Q: What surface of the target does the binder cover?

A: A patch made mostly of loops, with some strand and helix alongside, on the peptide methionine sulfoxide reductase MsrB. The binder is a helical minibinder of 71 residues. Every structure and outcome here is a computed prediction, with no binding measured in an experiment.

Q: These are the sequences.

Target: MAPKIQKTEAEWKQQLTDEQFRITRKKGTERAFTGAYHDNKAPGTYRCVCCGTPLFSAETKYESGTGWPSFWAPLSESAIRYESDNSFFMRRVEVLCAACDAHLGHVFEDGPRPTGQRYCLNSAALTFEPVAE

Starting binder: DAAYRRRIRRLRLDFIRQLRALLARQKDPEIRQELLDLISAQEGMVNTPAEDEEELRESQRKTIEYFRARQ

Backbone model:
Amino acid sequence: MAPKIQKTEAEWKQQLTDEQFRITRKKGTERAFTGAYHDNKAPGTYRCVCCGTPLFSAETKYESGTGWPSFWAPLSESAIRYESDNSFFMRRVEVLCAACDAHLGHVFEDGPRPTGQRYCLNSAALTFEPVAE
Amino acid sequence: DAAYRRRIRRLRLDFIRQLRALLARQKDPEIRQELLDLISAQEGMVNTPAEDEEELRESQRKTIEYFRARQ
């Protein structure tokens, strides 16, 4: 079981930009086509912006046409956790970093093979570590 | 069912249009951000199926009422 990372809101706010904080700690959503990674095709690993946990591989990233980075699977099921999200009278499944509870985005069942899943994430919740030369 | 999916897509597009109309009239910066976030979420779901059309319509209605009350 991975250790839980806990910080106060003040500590997270000091560490994160205003937008990163709004998205990861206050469950915001970035605007479509404005994030750093919606069209990133480089190989590498996407990590939690808050705690650095590896969450997604470029190998599962695909072009969904939505304007957000989209993945058909996480690196491992233990890297993320899920919560029901009924905000705005909608039923969605929230995707969070399992280590620090950062809000990452949502998962939908309209994704491609092999999983049929679309992990639709905020770029501001992620950092990208390209494959080393 | 293709006809059902087309109907759901149309409901979602009409909802986005209504939310943008509410945004255009809203002056409170916090409520404006809520609307922007919701519009973004809906744009990401335009082609997403719904389990129950009546539930979707009721959800959309309640949401519109929520934002109208905060005008």

Where do things stand at the start?

A: The prediction cannot place the binder reliably on the target. Each round edits the best design so far and is compared with it.

Q: Round 1 is M45E, in the binder's second helix. What happens?

A: It scores level with the start. A flexible, hydrophobic side chain becomes an acidic one, but the binder's placement is uncertain with either, so there are no contacts to compare. The edit is not kept.

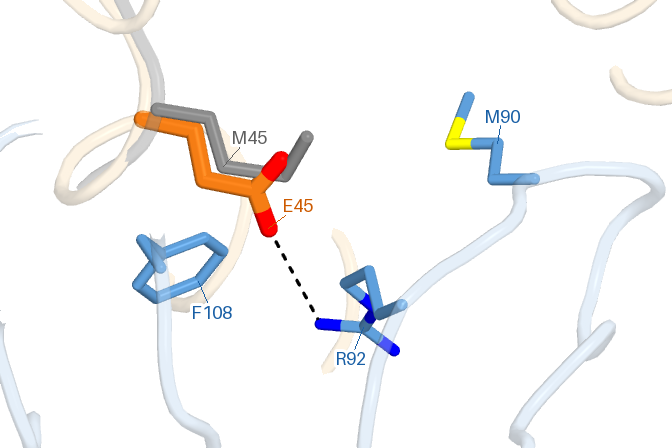
Binder edit M45E with target M90, R92 and F108; in the close-ups, the old side chain is gray, the new one orange and the target's residues blue. In every panel, a dashed line is a polar contact in that particular model; the text goes by what most predictions agree on, which may be fewer bonds.

Q: Round 2 is L38F+T63W, in the second and third helices.

A: The pair scores about the same as the start and is dropped. Aromatic rings offer more surface to bury, yet adding these does not settle the binder on the target.

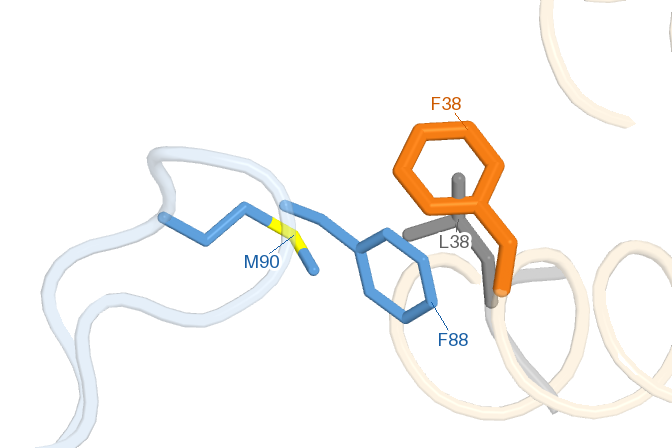
Binder edit L38F with target F88 and M90.

Q: What about S59T+K62L, both in the third helix, in round 3?

A: No real change. Threonine keeps the hydroxyl and adds a methyl group, while leucine replaces a positive charge with hydrocarbon. The binding arrangement remains unresolved, and neither edit stays.

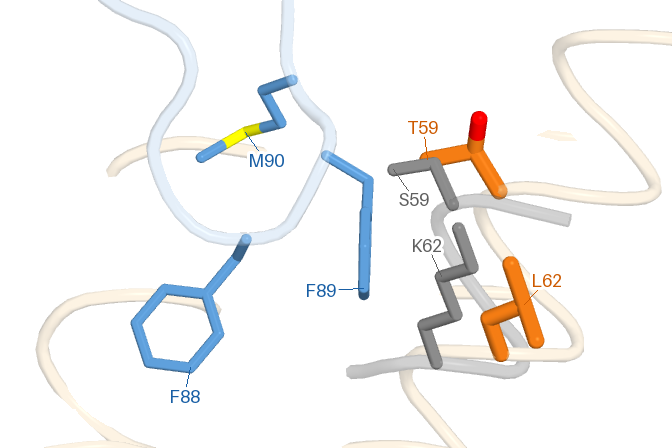
Binder edits S59T and K62L with target F88, F89 and M90.

Q: Round 4 puts L36P in the second helix.

A: It ties with the start and is set aside. Proline lacks a backbone NH and tends to disrupt helices, but with both designs poorly placed, a tie is weak evidence that it is tolerated.

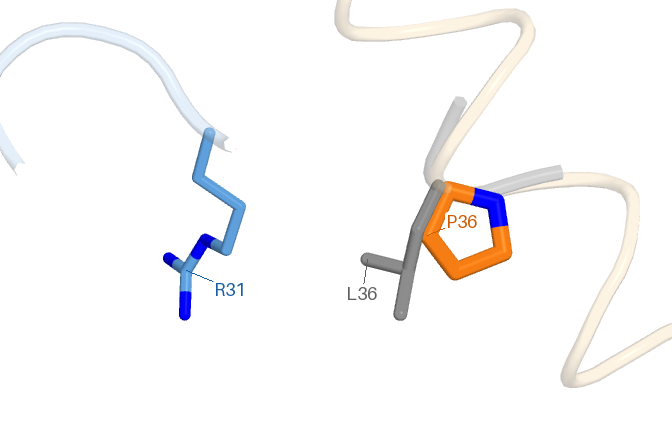
Binder edit L36P with target R31.

Q: And E34Q, in the same helix, in round 5?

A: It scores on a par with the start. Where the glutamate had no dependable position, the neutral glutamine rests against target F88. That contact brings no advantage, so the edit is not retained.

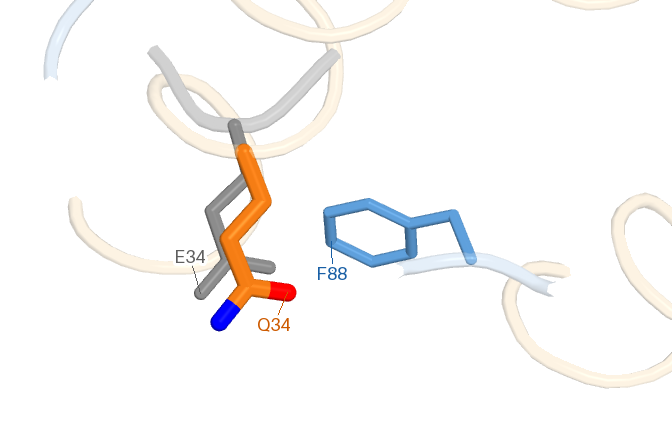
Binder edit E34Q with target F88.

Q: Round 6 tries M45V.

A: The result is essentially unchanged. The shorter, branched valine lies against target F108, a reasonable hydrophobic pairing that the start could not establish, but it is not enough to displace the starting design.

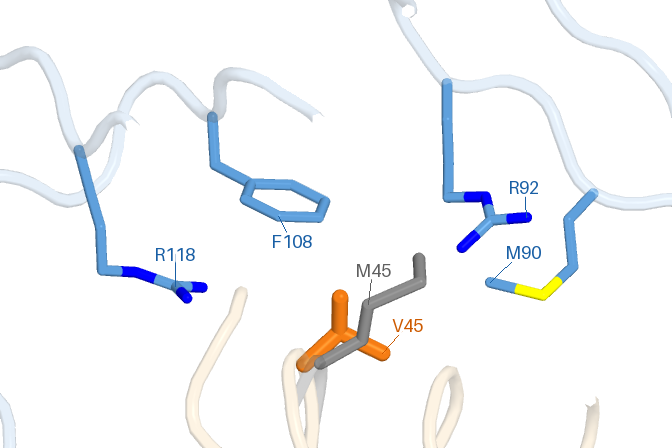
Binder edit M45V with target M90, R92, F108 and R118.

Q: How does L36A do in round 7?

A: It also scores level and is left behind. Alanine suits a helix far more than proline does, but here it makes no consistent contact with the target.

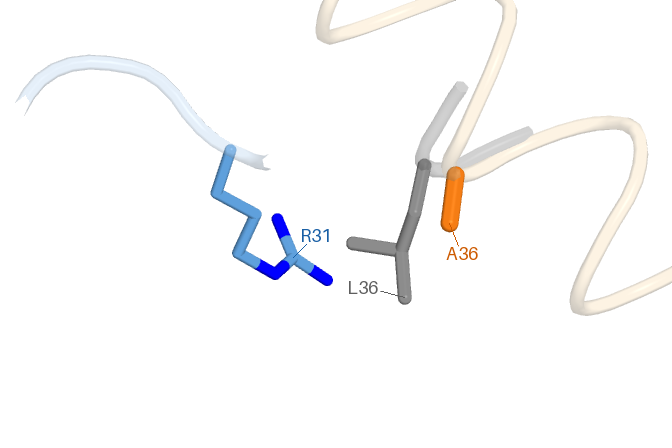
Binder edit L36A with target R31.

Q: Round 8 is E34A.

A: Another tie. Trimming the acid to a methyl group leaves the binder's location in doubt. Together with round 5, this suggests that removing this charge is not enough to help.

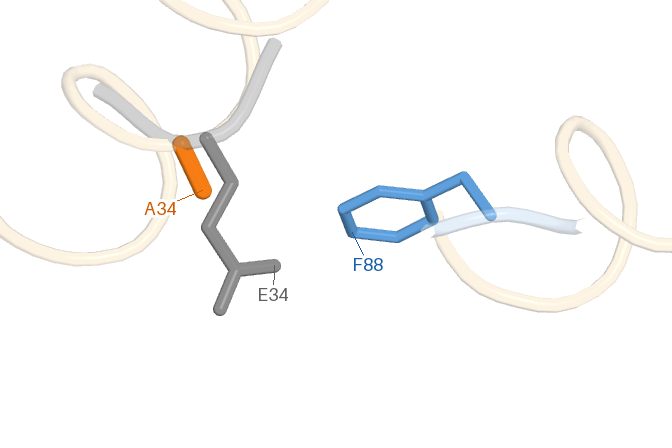
Binder edit E34A with target F88.

Q: Round 9 makes T48Q, in the loop between the binder's second and third helices.

A: It scores much like the start, which stays in place. Glutamine has a longer polar reach than threonine, but no trustworthy arrangement emerges to show a partner for it.

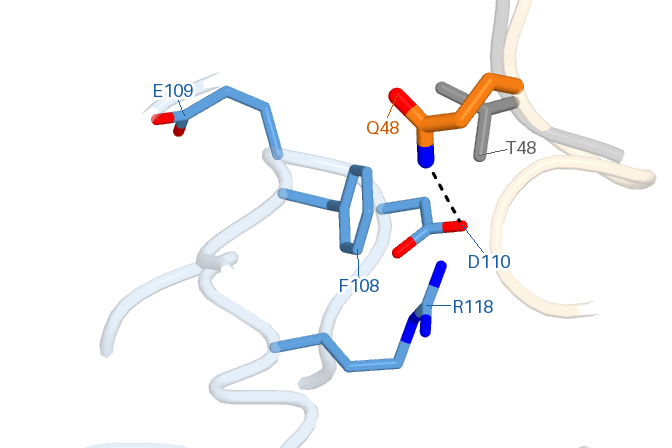
Binder edit T48Q with target F108, E109, D110 and R118.

Q: What comes of Q33T+S59V, in the second and third helices, in round 10?

A: The pair makes no appreciable difference. Both new side chains branch close to the backbone, and valine removes a hydroxyl. The binder is still not reliably docked, and both edits are discarded.

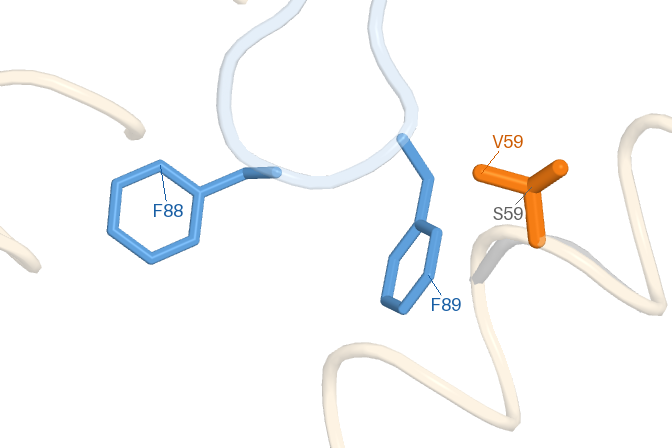
Binder edit S59V with target F88 and F89, the old binder laid onto the new pose.

Q: Round 11 is E51Q, in the same binder loop as position 48.

A: It scores even with the start. The edit removes a negative charge while keeping the shape, and the glutamine finds no lasting partner on the target. The start remains the best design so far.

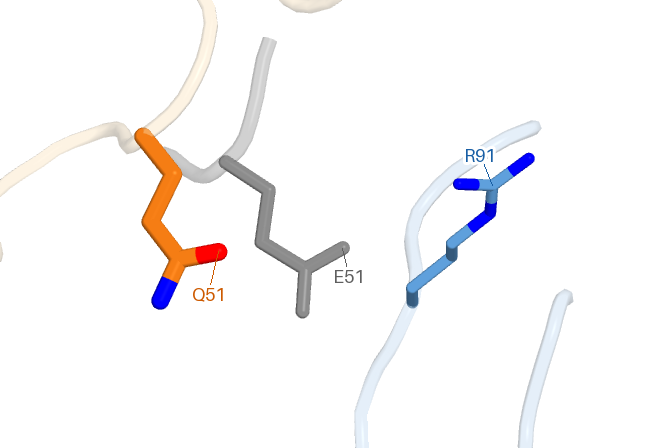
Binder edit E51Q with target R91.

Q: Round 12 is T63N, in the third helix.

A: It scores far above the start and becomes the best design so far. With threonine, the placement was uncertain. Asparagine hydrogen-bonds to the backbone of target F88 and nestles against F88 and F89. Its amide reaches farther than threonine's hydroxyl and can both donate and accept hydrogen bonds, so it plausibly anchors the helix to this target loop while fitting beside the rings.

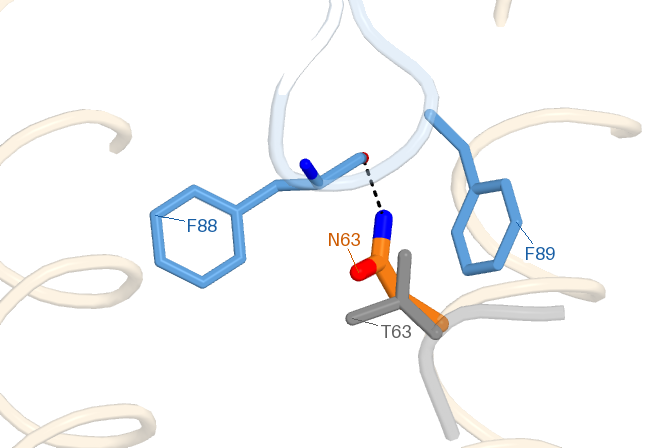
Binder edit T63N with target F88 and F89.

Q: Round 13 changes the same position with N63F.

A: That scores far below the best design so far. The hydrogen bond to target F88 is gone, and the whole placement becomes unreliable again. Phenylalanine might seem a match for aromatic neighbours, but its side chain cannot form that bond. As threonine and tryptophan, the latter alongside L38F, also left the binder unsettled, the site seems to need a polar group of suitable size and reach. N63 stays.

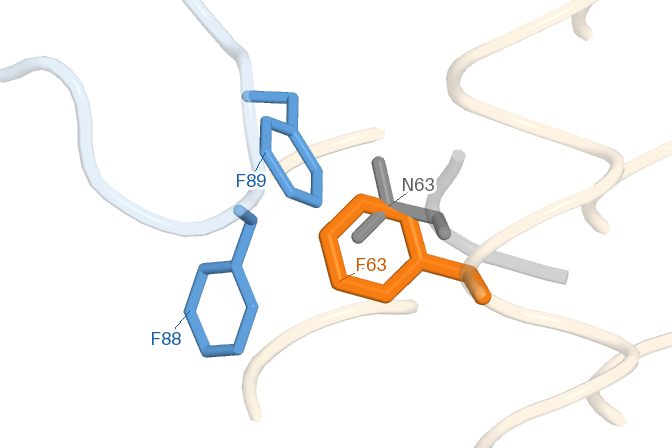
Binder edit N63F with target F88 and F89.

Q: What does S59G do in round 14?

A: It scores about level with the best design so far. Binder S59 hydrogen-bonds to the backbone of target F89, whereas glycine only grazes that residue. The bond therefore looks dispensable in this design, although nothing is gained by removing it, and serine is retained.

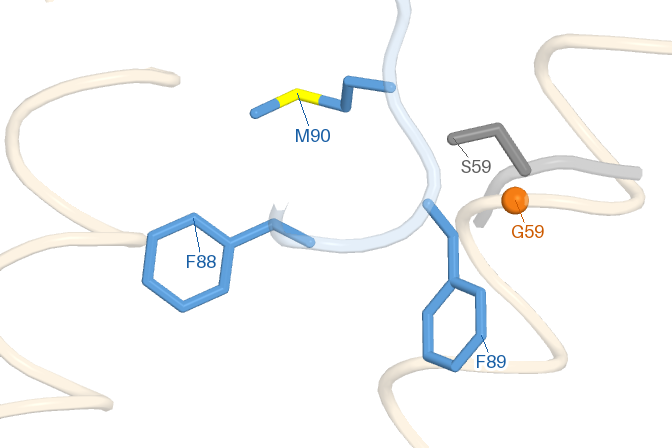
Binder edit S59G with target F88, F89 and M90.

Q: Round 15 combines A41I, in the second helix, with L56V, in the third.

A: The pair scores above the best design so far, and both edits carry forward. Binder A41 only brushed target M90 and R92, while isoleucine sits against T29, F88 and M90. Position 56 has no persistent target contact with either side chain. Filling a largely hydrophobic space at 41 is the likelier explanation, but neither edit is tested alone.

Other contacts rearrange too. Binder Q33 now meets target R22, and binder M45 moves from target F108 to M90. Binder L38 loses target M90, and binder G44 loses its backbone hydrogen bond to target R118.

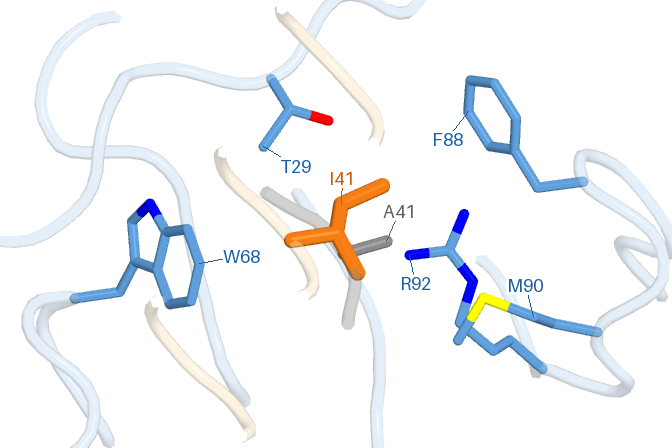
Binder edit A41I with target T29, W68, F88, M90 and R92.

Q: Round 16 is E34T+S59R.

A: It scores below the best design so far and is rejected. Binder position 34 goes from skimming target F88 to lying against F89. At 59, serine's bond to the F89 backbone gives way to arginine's hydrogen bonds with target N86 and the backbone of S87 and F88. The arginine also leans on target F89 and M90, but brings its positive charge near target R91.

The binder shifts as well. Its Q33 leaves target R22 for R31, its L38 meets target F89, and its D37 loses both a salt bridge with target R22 and contact with F88. Charge repulsion and the loosened hold of D37 may outweigh the new bonds, though the blame cannot be assigned to either edit.

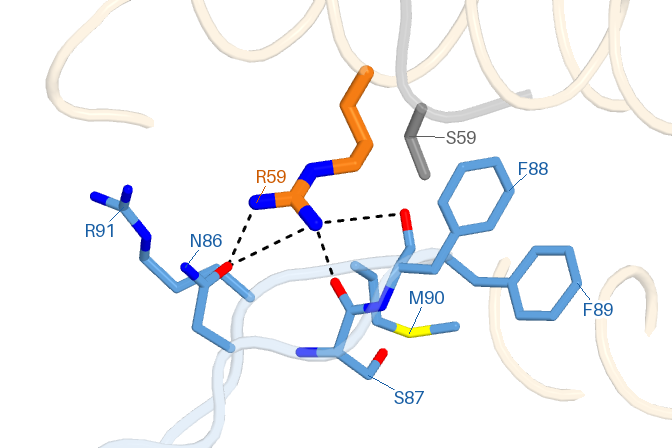
Binder edit S59R with target N86, S87, F88, F89, M90 and R91.

Q: And E55L+K62R, both in the third helix, in round 17?

A: The pair scores roughly even with the best design so far and is not adopted. Leucine at 55 gives up the salt bridge to target R91 and finds no replacement. Arginine at 62 lies along target F89, as lysine did. Either that salt bridge matters little or the arginine makes up for its loss.

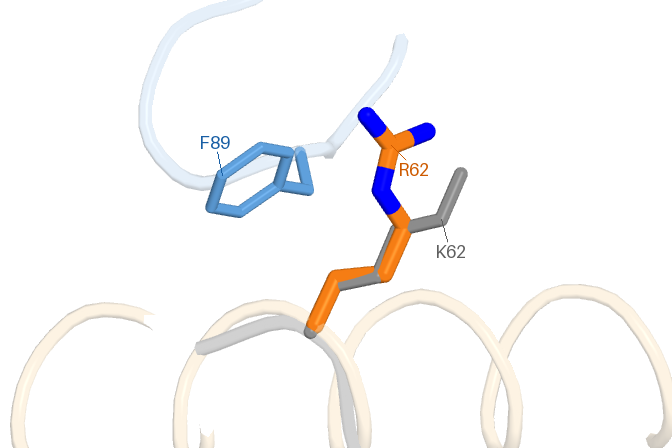
Binder edit K62R with target F89.

Q: Round 18 is M45E again, now on the design carrying T63N+A41I+L56V.

A: This time it scores far above the best design so far and takes its place. Methionine rested on target M90, while glutamate lies against target W68. Nearby, binder D37 gains a hydrogen bond to the backbone of target T29, and binder S40 gains bonds to the backbone of target E30 and A32.

The glutamate shows no salt bridge, so the gain may come from the second helix seating more snugly against the target's loops. The same edit made no difference in round 1, which suggests that its value depends on the intervening edits having positioned the binder.

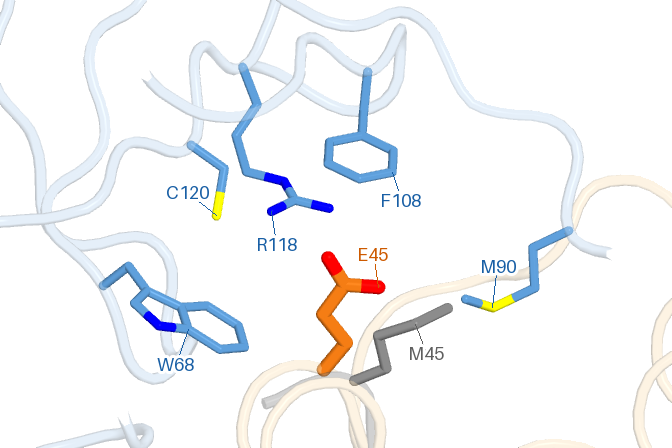
Binder edit M45E with target W68, M90, F108, R118 and C120.

Q: Round 19 is S40W, in the second helix.

A: It scores level with the best design so far, so serine stays. Tryptophan trades the hydrogen bonds to the backbone of target E30 and A32 for contact with target R31, and binder D37 loses its bond to target T29. Binder E43 gains a salt bridge with R31, while binder R20 comes close to that same positive charge. The gains and losses appear to cancel.

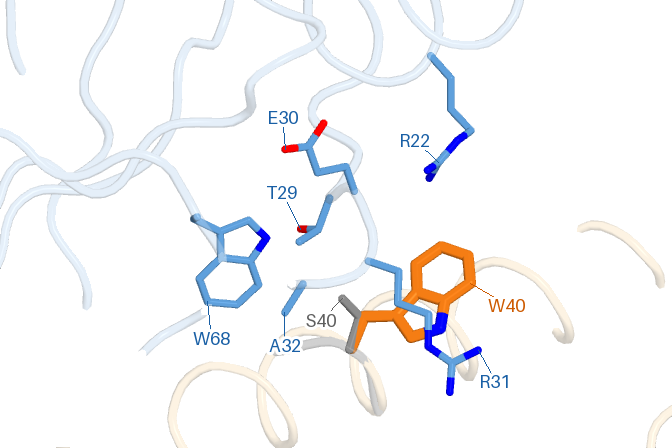
Binder edit S40W with target R22, T29, E30, R31, A32 and W68.

Q: Which design is best overall?

A: The one from round 18, carrying A41I+M45E+L56V+T63N. It scores far above the start, and its interface is predicted with confidence.

Final binder: DAAYRRRIRRLRLDFIRQLRALLARQKDPEIRQELLDLISIQEGEVNTPAEDEEEVRESQRKNIEYFRARQ

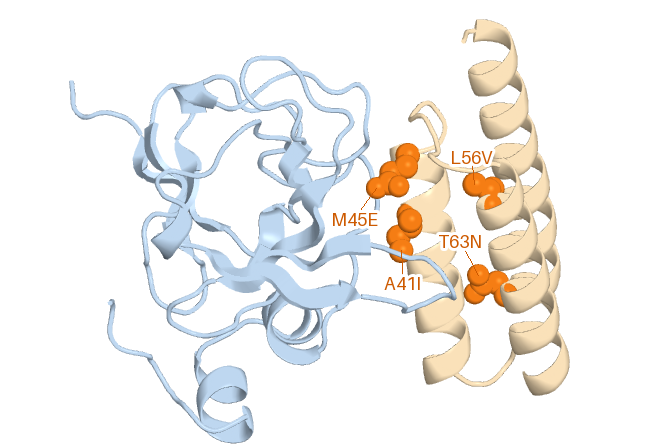
The whole final complex, with the target pale blue, the binder pale orange and the side chains that differ from the start as orange spheres.

Q: What does this target want from a binder?

A: The predictions favor small polar groups that reach the backbone of its loops, with hydrophobic contact around them. On the binder's third helix, the clearest preference is asparagine at 63, bonding to target F88. Binder K62 and Y66 lay their long or aromatic side chains against target F89. Binder S59 bonds to the same loop and E55 pairs with target R91, though both seem replaceable.

On the second helix, the predictions favor glutamate at 45 against target W68, once the other edits are present. They also favor isoleucine at 41 among target T29, F88 and M90, with the caveat that it arrives together with L56V. The acidic binder D37 links target R22 and the T29 backbone, supported by binder Q33 on R22 and L38 on F88. At 40, serine's hydrogen bonds and tryptophan's broad surface fare alike. Binder G44 bonds backbone to backbone with target G67, and binder P49 rests on target D110.

The changes to avoid, by these predictions, are an aromatic ring in place of binder N63 and the combination E34T+S59R, which puts a positive charge beside target R91 and draws binder D37 away from target R22.